The target was the ribosome maturation factor RimM from *Porphyromonas macacae*, a protein that assists assembly of the small ribosomal subunit; the chain used may be one domain of it: MIEQKDFQQIGFLGKIHGVRGEITADLNVDLSELIEEEDKLFLMLEINKLLVPFRLESYRPKGAELSLLKFHKIDTKEKAGKLQGLRVWLSKEYLEDVSEDLITDWRFFIDYNFFDDNGTPIGQIIDIEDSTANILFVVRNNCNKEILIPIIPENVTKVDQDNGYIYMIIPEGLLDL
The binder was a minibinder of 78 residues, and its starting sequence was: SSLLKMRGAMMAILRIFIAHYEEKGDTESAEISKRNLEILEKIKAAAKTEKEAEGYKKDLMEVAGVIEALGEKYKENN

Predicted starting complex, target first:
């Protein structure tokens, strides 16, 4: 599918919610600002390996990990039920301005406290090592040793800007120092 | 930056529609998609900032309506 290069998968639709066509989703992007800013926001749903536009009417968080979505003209639980499990894609136009700018400027996280995905403190990010092949966090641990952690954007699980915390899945073996 | 991004997203959607409707042999829907992509390309050439794009907001909303209509055709056939 040549056109999918302009879109990024951002998650999956889950179970129907209520009787008015709402459906849960597990998304790795927070759409709150986009839906408030955009006059018409399209999400693409993958149906038979084709991306099909659905206009998003409402979006709200549901607990810590899920979202509730309402699509235009999807007004019954029967119509929403046909969408369960579908992959959700978003135009890369929106990703580069909101999430990608924050993530691609990894120097933003210098001085943050760095945790693994279980919340175990690893140390403080003191620098970025910006080699030709890889970008690495330089993390100083509680023993005053510097650890190089490969930056894999998909492994970032949480960012707490108010407290200056970042959480990542750390590749196995990197902490055997 | 919202109108410029919506325009870019809609251009990408219309490229999907052109490819699909040409493959299906639905020449009418493919031509509608091409005409609306051309409208967006002209707006892109004329409006490089959000302030300039505001002058084309009505045209952008009309293209969005066409995308919704073409998308409804997809949903009914699949």
């Amino acid at each position: 599918m040549i056109e999918q290069k302009d879109f990024q998968q951002i998650g999956f639709l889950g179970k129907i919610h209520g009787v008015r066509g709402e459906i849960t989703a597990d998304l790795n992007v927070d759409l709150s600002e986009l839906i408030e800013e955009e006059d018409k926001l399209f999400l693409m749903l993958e149906i038979n390996k084709l991306l099909v536009p659905f206009r998003l009417e409402s979006y709200r968080p549901k607990g810590a990990e899920l979202s509730l979505l309402k699509f235009h003209k999807i007004d019954t639980k029967e119509k929403a039920g046909k969408l369960q499990g579908l992959r959700v894609w978003l135009s890369k136009e929106y990703l580069e301005d909101v999430s990608e700018d924050l993530i691609t400027d990894w120097r933003f996280f210098i001085d943050y406290n760095f945790f693994d995905d279980n919340g175990t403190p690893i140390g403080q990010i003191i620098d970025i090592e910006d080699s030709t092949a890889n970008i690495l966090f330089v993390v100083r641990n509680n023993c005053n040793k510097e650890i190089l952690i490969p930056i894999i954007p998909e492994n970032v699980t949480k960012v707490d800007q108010d407290n200056g915390y970042i959480y990542m899945i750390i590749p196995e073996g990197l902490l055997d120092l | 930056s919202s109108l410029l991004k919506m325009r870019g997203a809609m251009m990408a959607i219309l490229r999907i529609f052109i490819a699909h409707y040409e493959e299906k042999g639905d020449t009418e829907s493919a031509e509608i998609s091409k005409r609306n992509l051309e409208i967006l390309e002209k707006i892109k050439a004329a409006a490089k900032t959000e302030k300039e794009a505001e002058g084309y907001k009505k045209d952008l909303m009309e293209v969005a309506g066409v995308i919704e209509a073409l998308g409804e055709k997809y949903k009914e056939n699949n």

The site on the target had a greasy centre and a charged rim. Its centre was formed by strand residues, chiefly Phe7, Phe42, Met44, Leu50, Val52, Pro53 and Phe54. Around them lay acidic residues (Asp6, Asp39, Glu93, Asp97) and basic ones (Lys40, Arg55, Lys73). The binder met this surface with its first and third helices. From helix 1, Ile13, Ile16 and Phe17 reached the hydrophobic centre, while Lys5 formed a salt bridge with target Asp97. From helix 3, Ile67 lay against Phe42 and Pro53, and Glu68 bridged to Lys40 and Arg55. Both the complexes and the effects of mutations on binding were computed with models, not measured at the bench. Each variant was compared with the best design found up to that point, called the reference.

The first variant, p.Arg15Thr, scored far below the reference in computed binding. Arg15, on helix 1, had sat at the edge of the interface, only just within reach of target Glu3 and Asp6. No reliable placement was obtained for the threonine variant, so its contacts were unknown. Loss of a positive charge near two acidic residues may have contributed, although so slight a contact did not explain so large a drop.

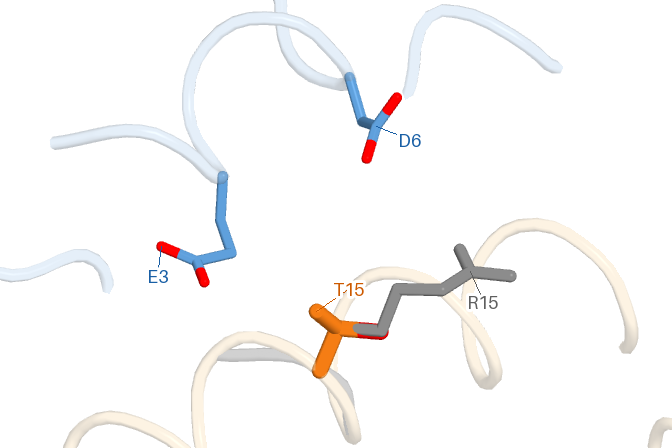
Close-up of p.Arg15Thr laid onto the earlier design's pose, with the old side chain in gray, the new one in orange and target residues Glu3 and Asp6 in blue. These views use one predicted model apiece and draw its polar contacts as dashes; the text counts only contacts that most of the models share.

Next came p.Glu72Gly, on helix 3, which underperformed the unchanged reference in silico. Glu72 had rested against target Lys73; glycine made no steady contact with the target. A new contact between binder Ala64 and target Lys40 did not make up for this. The likely reason was the loss of a negative side chain beside a lysine.

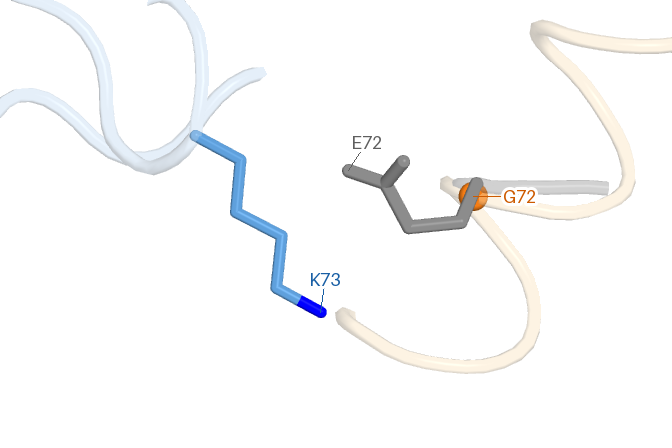
Close-up of p.Glu72Gly, with target residue Lys73 drawn.

With p.Ala9Leu, on helix 1, computed binding went down sharply. Ala9 had touched only target Tyr94, whereas leucine also reached Phe7, Phe42 and Ser91. Elsewhere on the same helix, however, Ile13 lost Phe7 and Ile16 lost Leu51. The larger side chain probably gained its contacts at the expense of its neighbours, and the reference was kept.

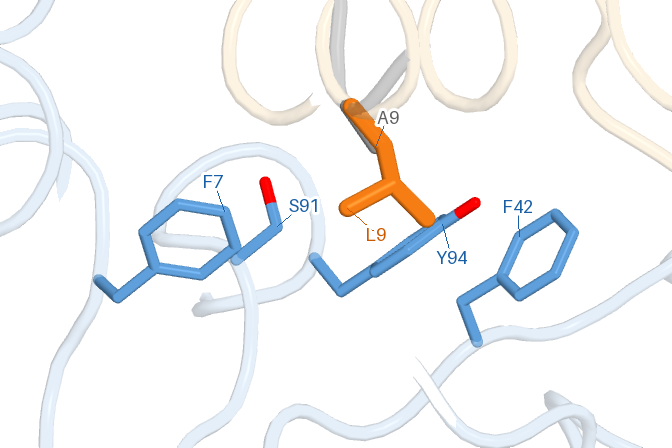
Close-up of p.Ala9Leu, with the old binder laid onto the new pose and target residues Phe7, Phe42, Ser91 and Tyr94 drawn.

The variant p.Glu68Lys was predicted to diminish binding strongly. In the reference, Glu68 on helix 3 formed salt bridges with target Lys40 and Arg55 and lay against Phe42. The model gave no dependable placement for the lysine, so its own contacts could not be read. Reversing the charge opposite two basic residues would be expected to replace attraction with repulsion.

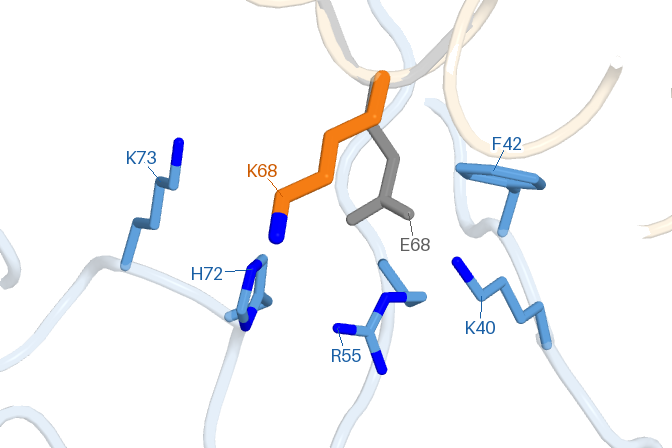
Close-up of p.Glu68Lys laid onto the earlier design's pose, with target residues Lys40, Phe42, Arg55, His72 and Lys73 drawn.

The variant p.Gly71Ala scored above the reference and replaced it. Gly71, on helix 3, had come only marginally near target Val52 and Pro53; alanine settled against Pro53. Binder Arg15 also gained a salt bridge with Asp6, and Ala64 a contact with Lys40. A small nonpolar group beside a proline was a plausible source of the gain, though these other changes may have shared in it.

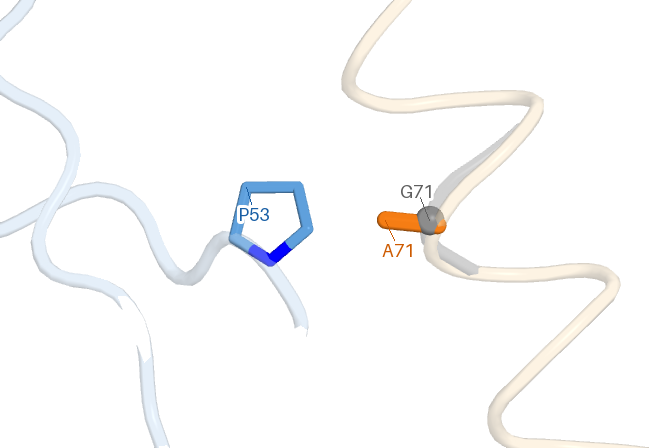
Close-up of p.Gly71Ala, with the old binder laid onto the new pose and target residue Pro53 drawn.

Against this new reference, p.Ala64Phe left computed binding about level. Ala64, on helix 3, touched target Lys40 and Phe42, and phenylalanine added Arg55. In exchange, Met10 lost Phe42, Met61 lost Asp39, and Glu68 lost its salt bridge with Lys40. The added aromatic surface was probably offset by these losses, and the reference stood.

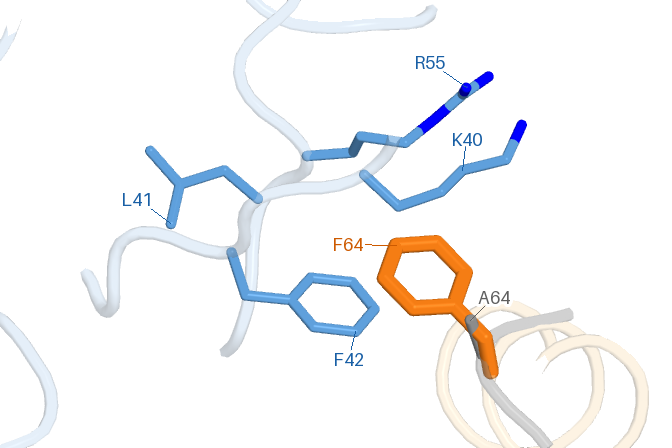
Close-up of p.Ala64Phe, with target residues Lys40, Leu41, Phe42 and Arg55 drawn.

The variant p.Ile67Leu scored below the reference. Both isoleucine and leucine, at this central position of helix 3, lay against target Phe42 and Pro53. The recorded losses were remote: Leu4 no longer touched Gln161, and Glu50 moved away from Asp162, a residue of like charge. These contacts did not explain the decline; a difference in fit between the two side-chain shapes was possible but not visible in them.

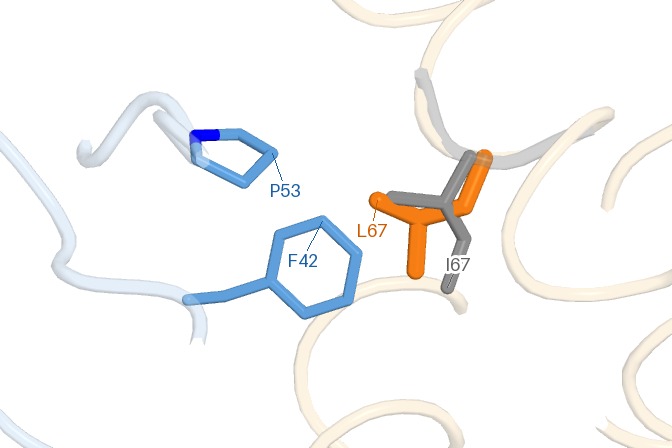
Close-up of p.Ile67Leu, with target residues Phe42 and Pro53 drawn.

For p.Glu50Ser, predicted binding was essentially unchanged, and the mutation was not carried forward. Glu50 had lain against target Asp162, acid against acid. Serine removed that clash of charge, hydrogen-bonded to Asp162 and came with a backbone-to-backbone hydrogen bond to Gln161. The lack of benefit suggested that this outlying contact contributed little to the computed result.

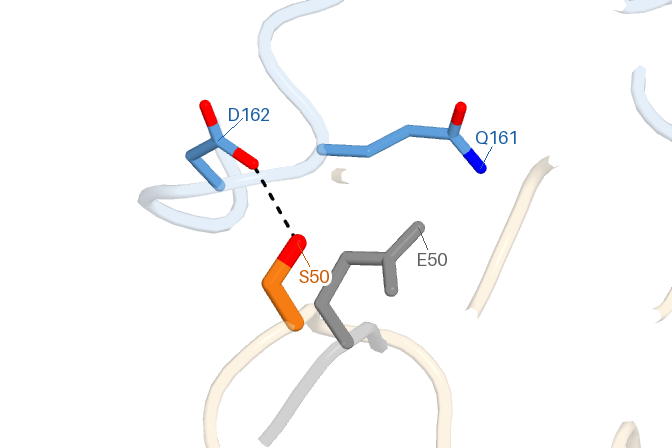
Close-up of p.Glu50Ser, with target residues Gln161 and Asp162 drawn.

The variant p.Ile13Val underperformed the reference in silico. On helix 1, Ile13 had touched target Phe7, Phe42, Met44 and Pro53; the shorter valine kept all but Phe42. That single lost contact was the only recorded difference, and it was too little to account for the decline with confidence.

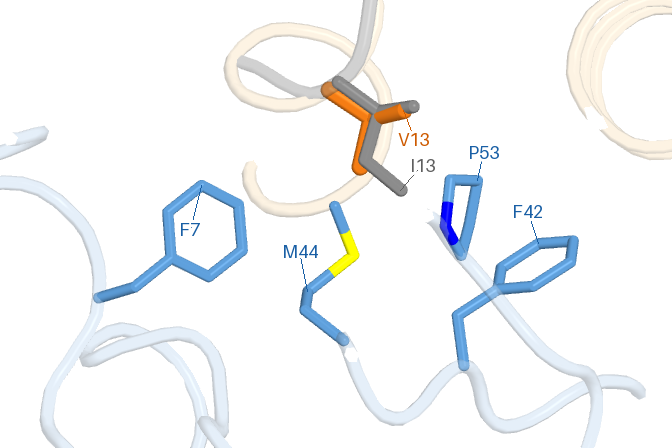
Close-up of p.Ile13Val, with target residues Phe7, Phe42, Met44 and Pro53 drawn.

The variant p.Ala71Val, at the position altered earlier, was predicted to diminish binding severely. Valine still lay against target Pro53, as alanine had, but Lys75, one turn further along helix 3, lost its contact with Val52. The extra bulk was probably poorly accommodated here, so alanine stayed in the reference.

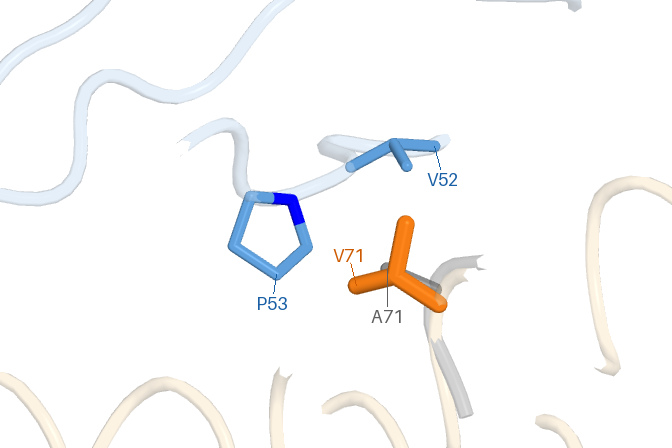
Close-up of p.Ala71Val, with target residues Val52 and Pro53 drawn.

With p.Lys75Phe, computed binding went up, and the variant became the reference. Lys75, on helix 3, had lain along target Val52 and Phe54, and its side chain had hydrogen-bonded to the backbone of Pro53. Phenylalanine gave up that bond and the Val52 contact, kept Phe54, and added Ile74, Lys82 and Leu83. Glu72 also gained a salt bridge with Lys73, and Lys5 one with Asp97, while Arg15 lost its bridge to Asp6. An aromatic ring probably suited this largely nonpolar patch better than a charged chain.

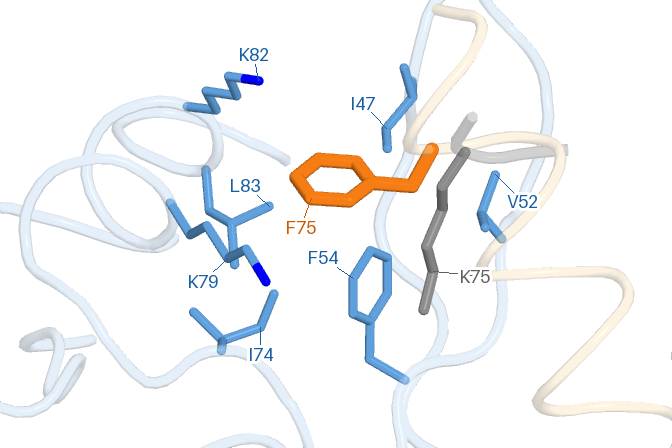
Close-up of p.Lys75Phe, with target residues Ile47, Val52, Phe54, Ile74, Lys79, Lys82 and Leu83 drawn.

Near the binder's C-terminal end, p.Asn78Ser scored about the same as the reference, which was retained. Asn78 had only grazed target Asn48, and serine did little more, skimming Ile47 and Asn48. Ala64 lost its contact with Lys40. One small polar residue had replaced another where there was little to lose.

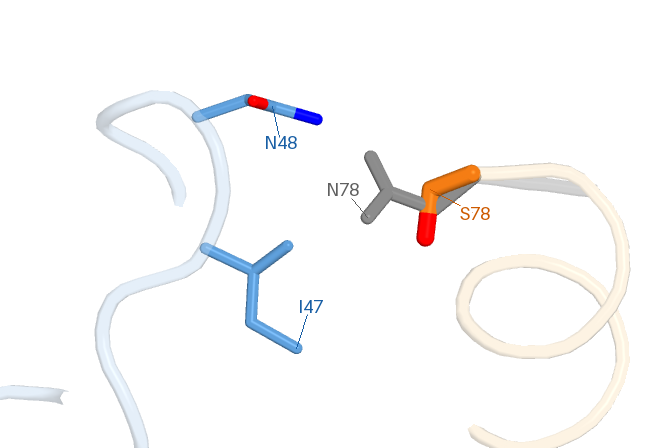
Close-up of p.Asn78Ser, with target residues Ile47 and Asn48 drawn.

The variant p.Ala71Leu scored far below the reference. Leucine, like alanine, touched target Pro53. Arg15 regained its salt bridge with Asp6, but Met6 lost Lys40 and Ile13 lost Phe7, while Ile16 exchanged Leu50 for Leu51. As with valine, side-chain size was the likeliest difficulty, and alanine was kept.

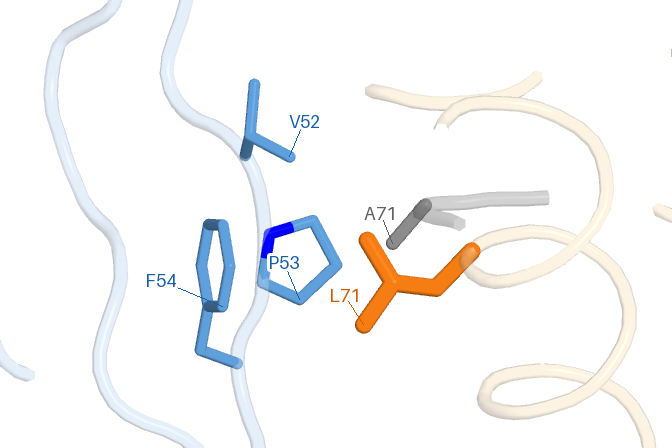
Close-up of p.Ala71Leu, with target residues Val52, Pro53 and Phe54 drawn.

Changing helix 1 by p.Met10Ile made no clear difference to predicted binding. Both side chains lay against target Phe42, which one nonpolar residue seemed to serve as well as the other. Ile16 gained Leu51, whereas Ala64, Ile67 and Glu68 lost contacts with Lys40, Phe42 and Arg55 respectively. The reference did not change.

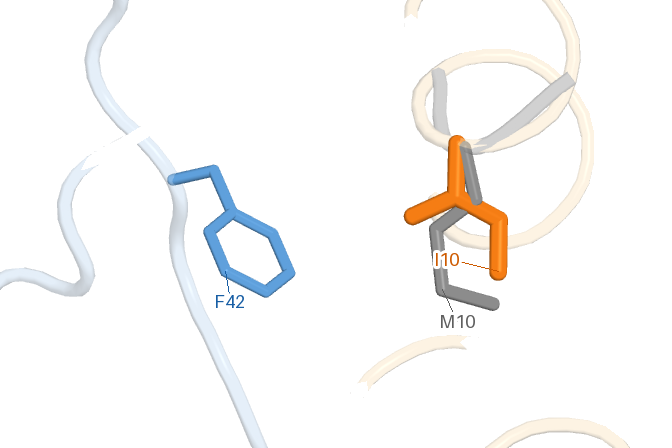
Close-up of p.Met10Ile, with target residue Phe42 drawn.

The variant p.Ile13Ala also scored about level with the reference, and isoleucine was retained. Alanine kept only Met44 of the four target residues that Ile13 had touched. Ser1 gained a hydrogen bond to Asp39 and Ile16 a contact with Leu51, which may have compensated. Since valine had kept more contacts yet scored worse, contact count alone did not explain this position.

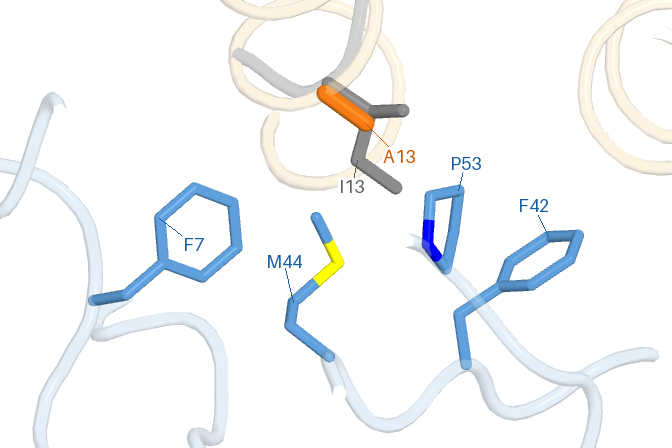
Close-up of p.Ile13Ala, with target residues Phe7, Phe42, Met44 and Pro53 drawn.

The best design overall was therefore the start carrying p.Gly71Ala + p.Lys75Phe, which scored far above the start in computed binding: SSLLKMRGAMMAILRIFIAHYEEKGDTESAEISKRNLEILEKIKAAAKTEKEAEGYKKDLMEVAGVIEALAEKYFENN

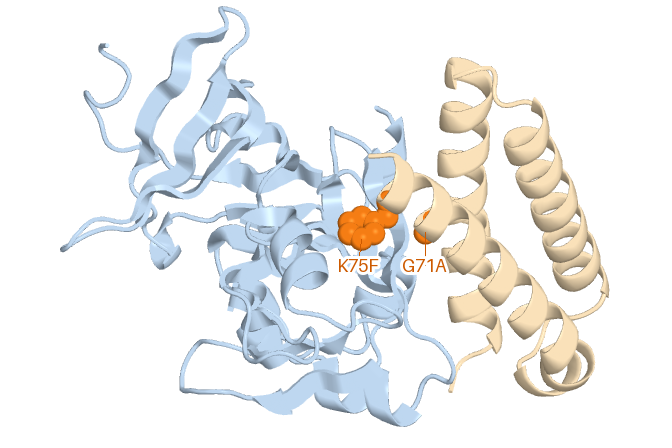
The whole final complex, with the target in pale blue, the binder in pale orange and the side chains that differ from the start shown as orange spheres.

Taken together, the predictions favoured a binder that covered the target's hydrophobic centre with two helices and matched charges around its rim. On helix 3, position 71 called for a small nonpolar side chain against Pro53: alanine outperformed glycine, while valine and leucine were both strongly disfavoured. Position 75 favoured an aromatic residue that could reach Phe54, Ile74 and Leu83. Position 67 favoured isoleucine over leucine, for reasons the contacts left open.

Charge mattered nearby. An acidic residue was favoured at position 68, facing Lys40 and Arg55, and lysine there was to be avoided. Glutamate was also preferred to glycine at position 72, beside Lys73. On helix 1, arginine at position 15 was worth keeping near Glu3 and Asp6, and alanine at position 9 was better left small.

Other positions were more tolerant. Position 10 accepted methionine or isoleucine against Phe42, position 64 accepted alanine or phenylalanine, and the changes at positions 50 and 78 mattered little. Position 13 remained unsettled: isoleucine and alanine scored alike, but valine scored lower against an earlier reference. The main hazards were added bulk where the helix ran close to the target and positive charge facing its basic residues.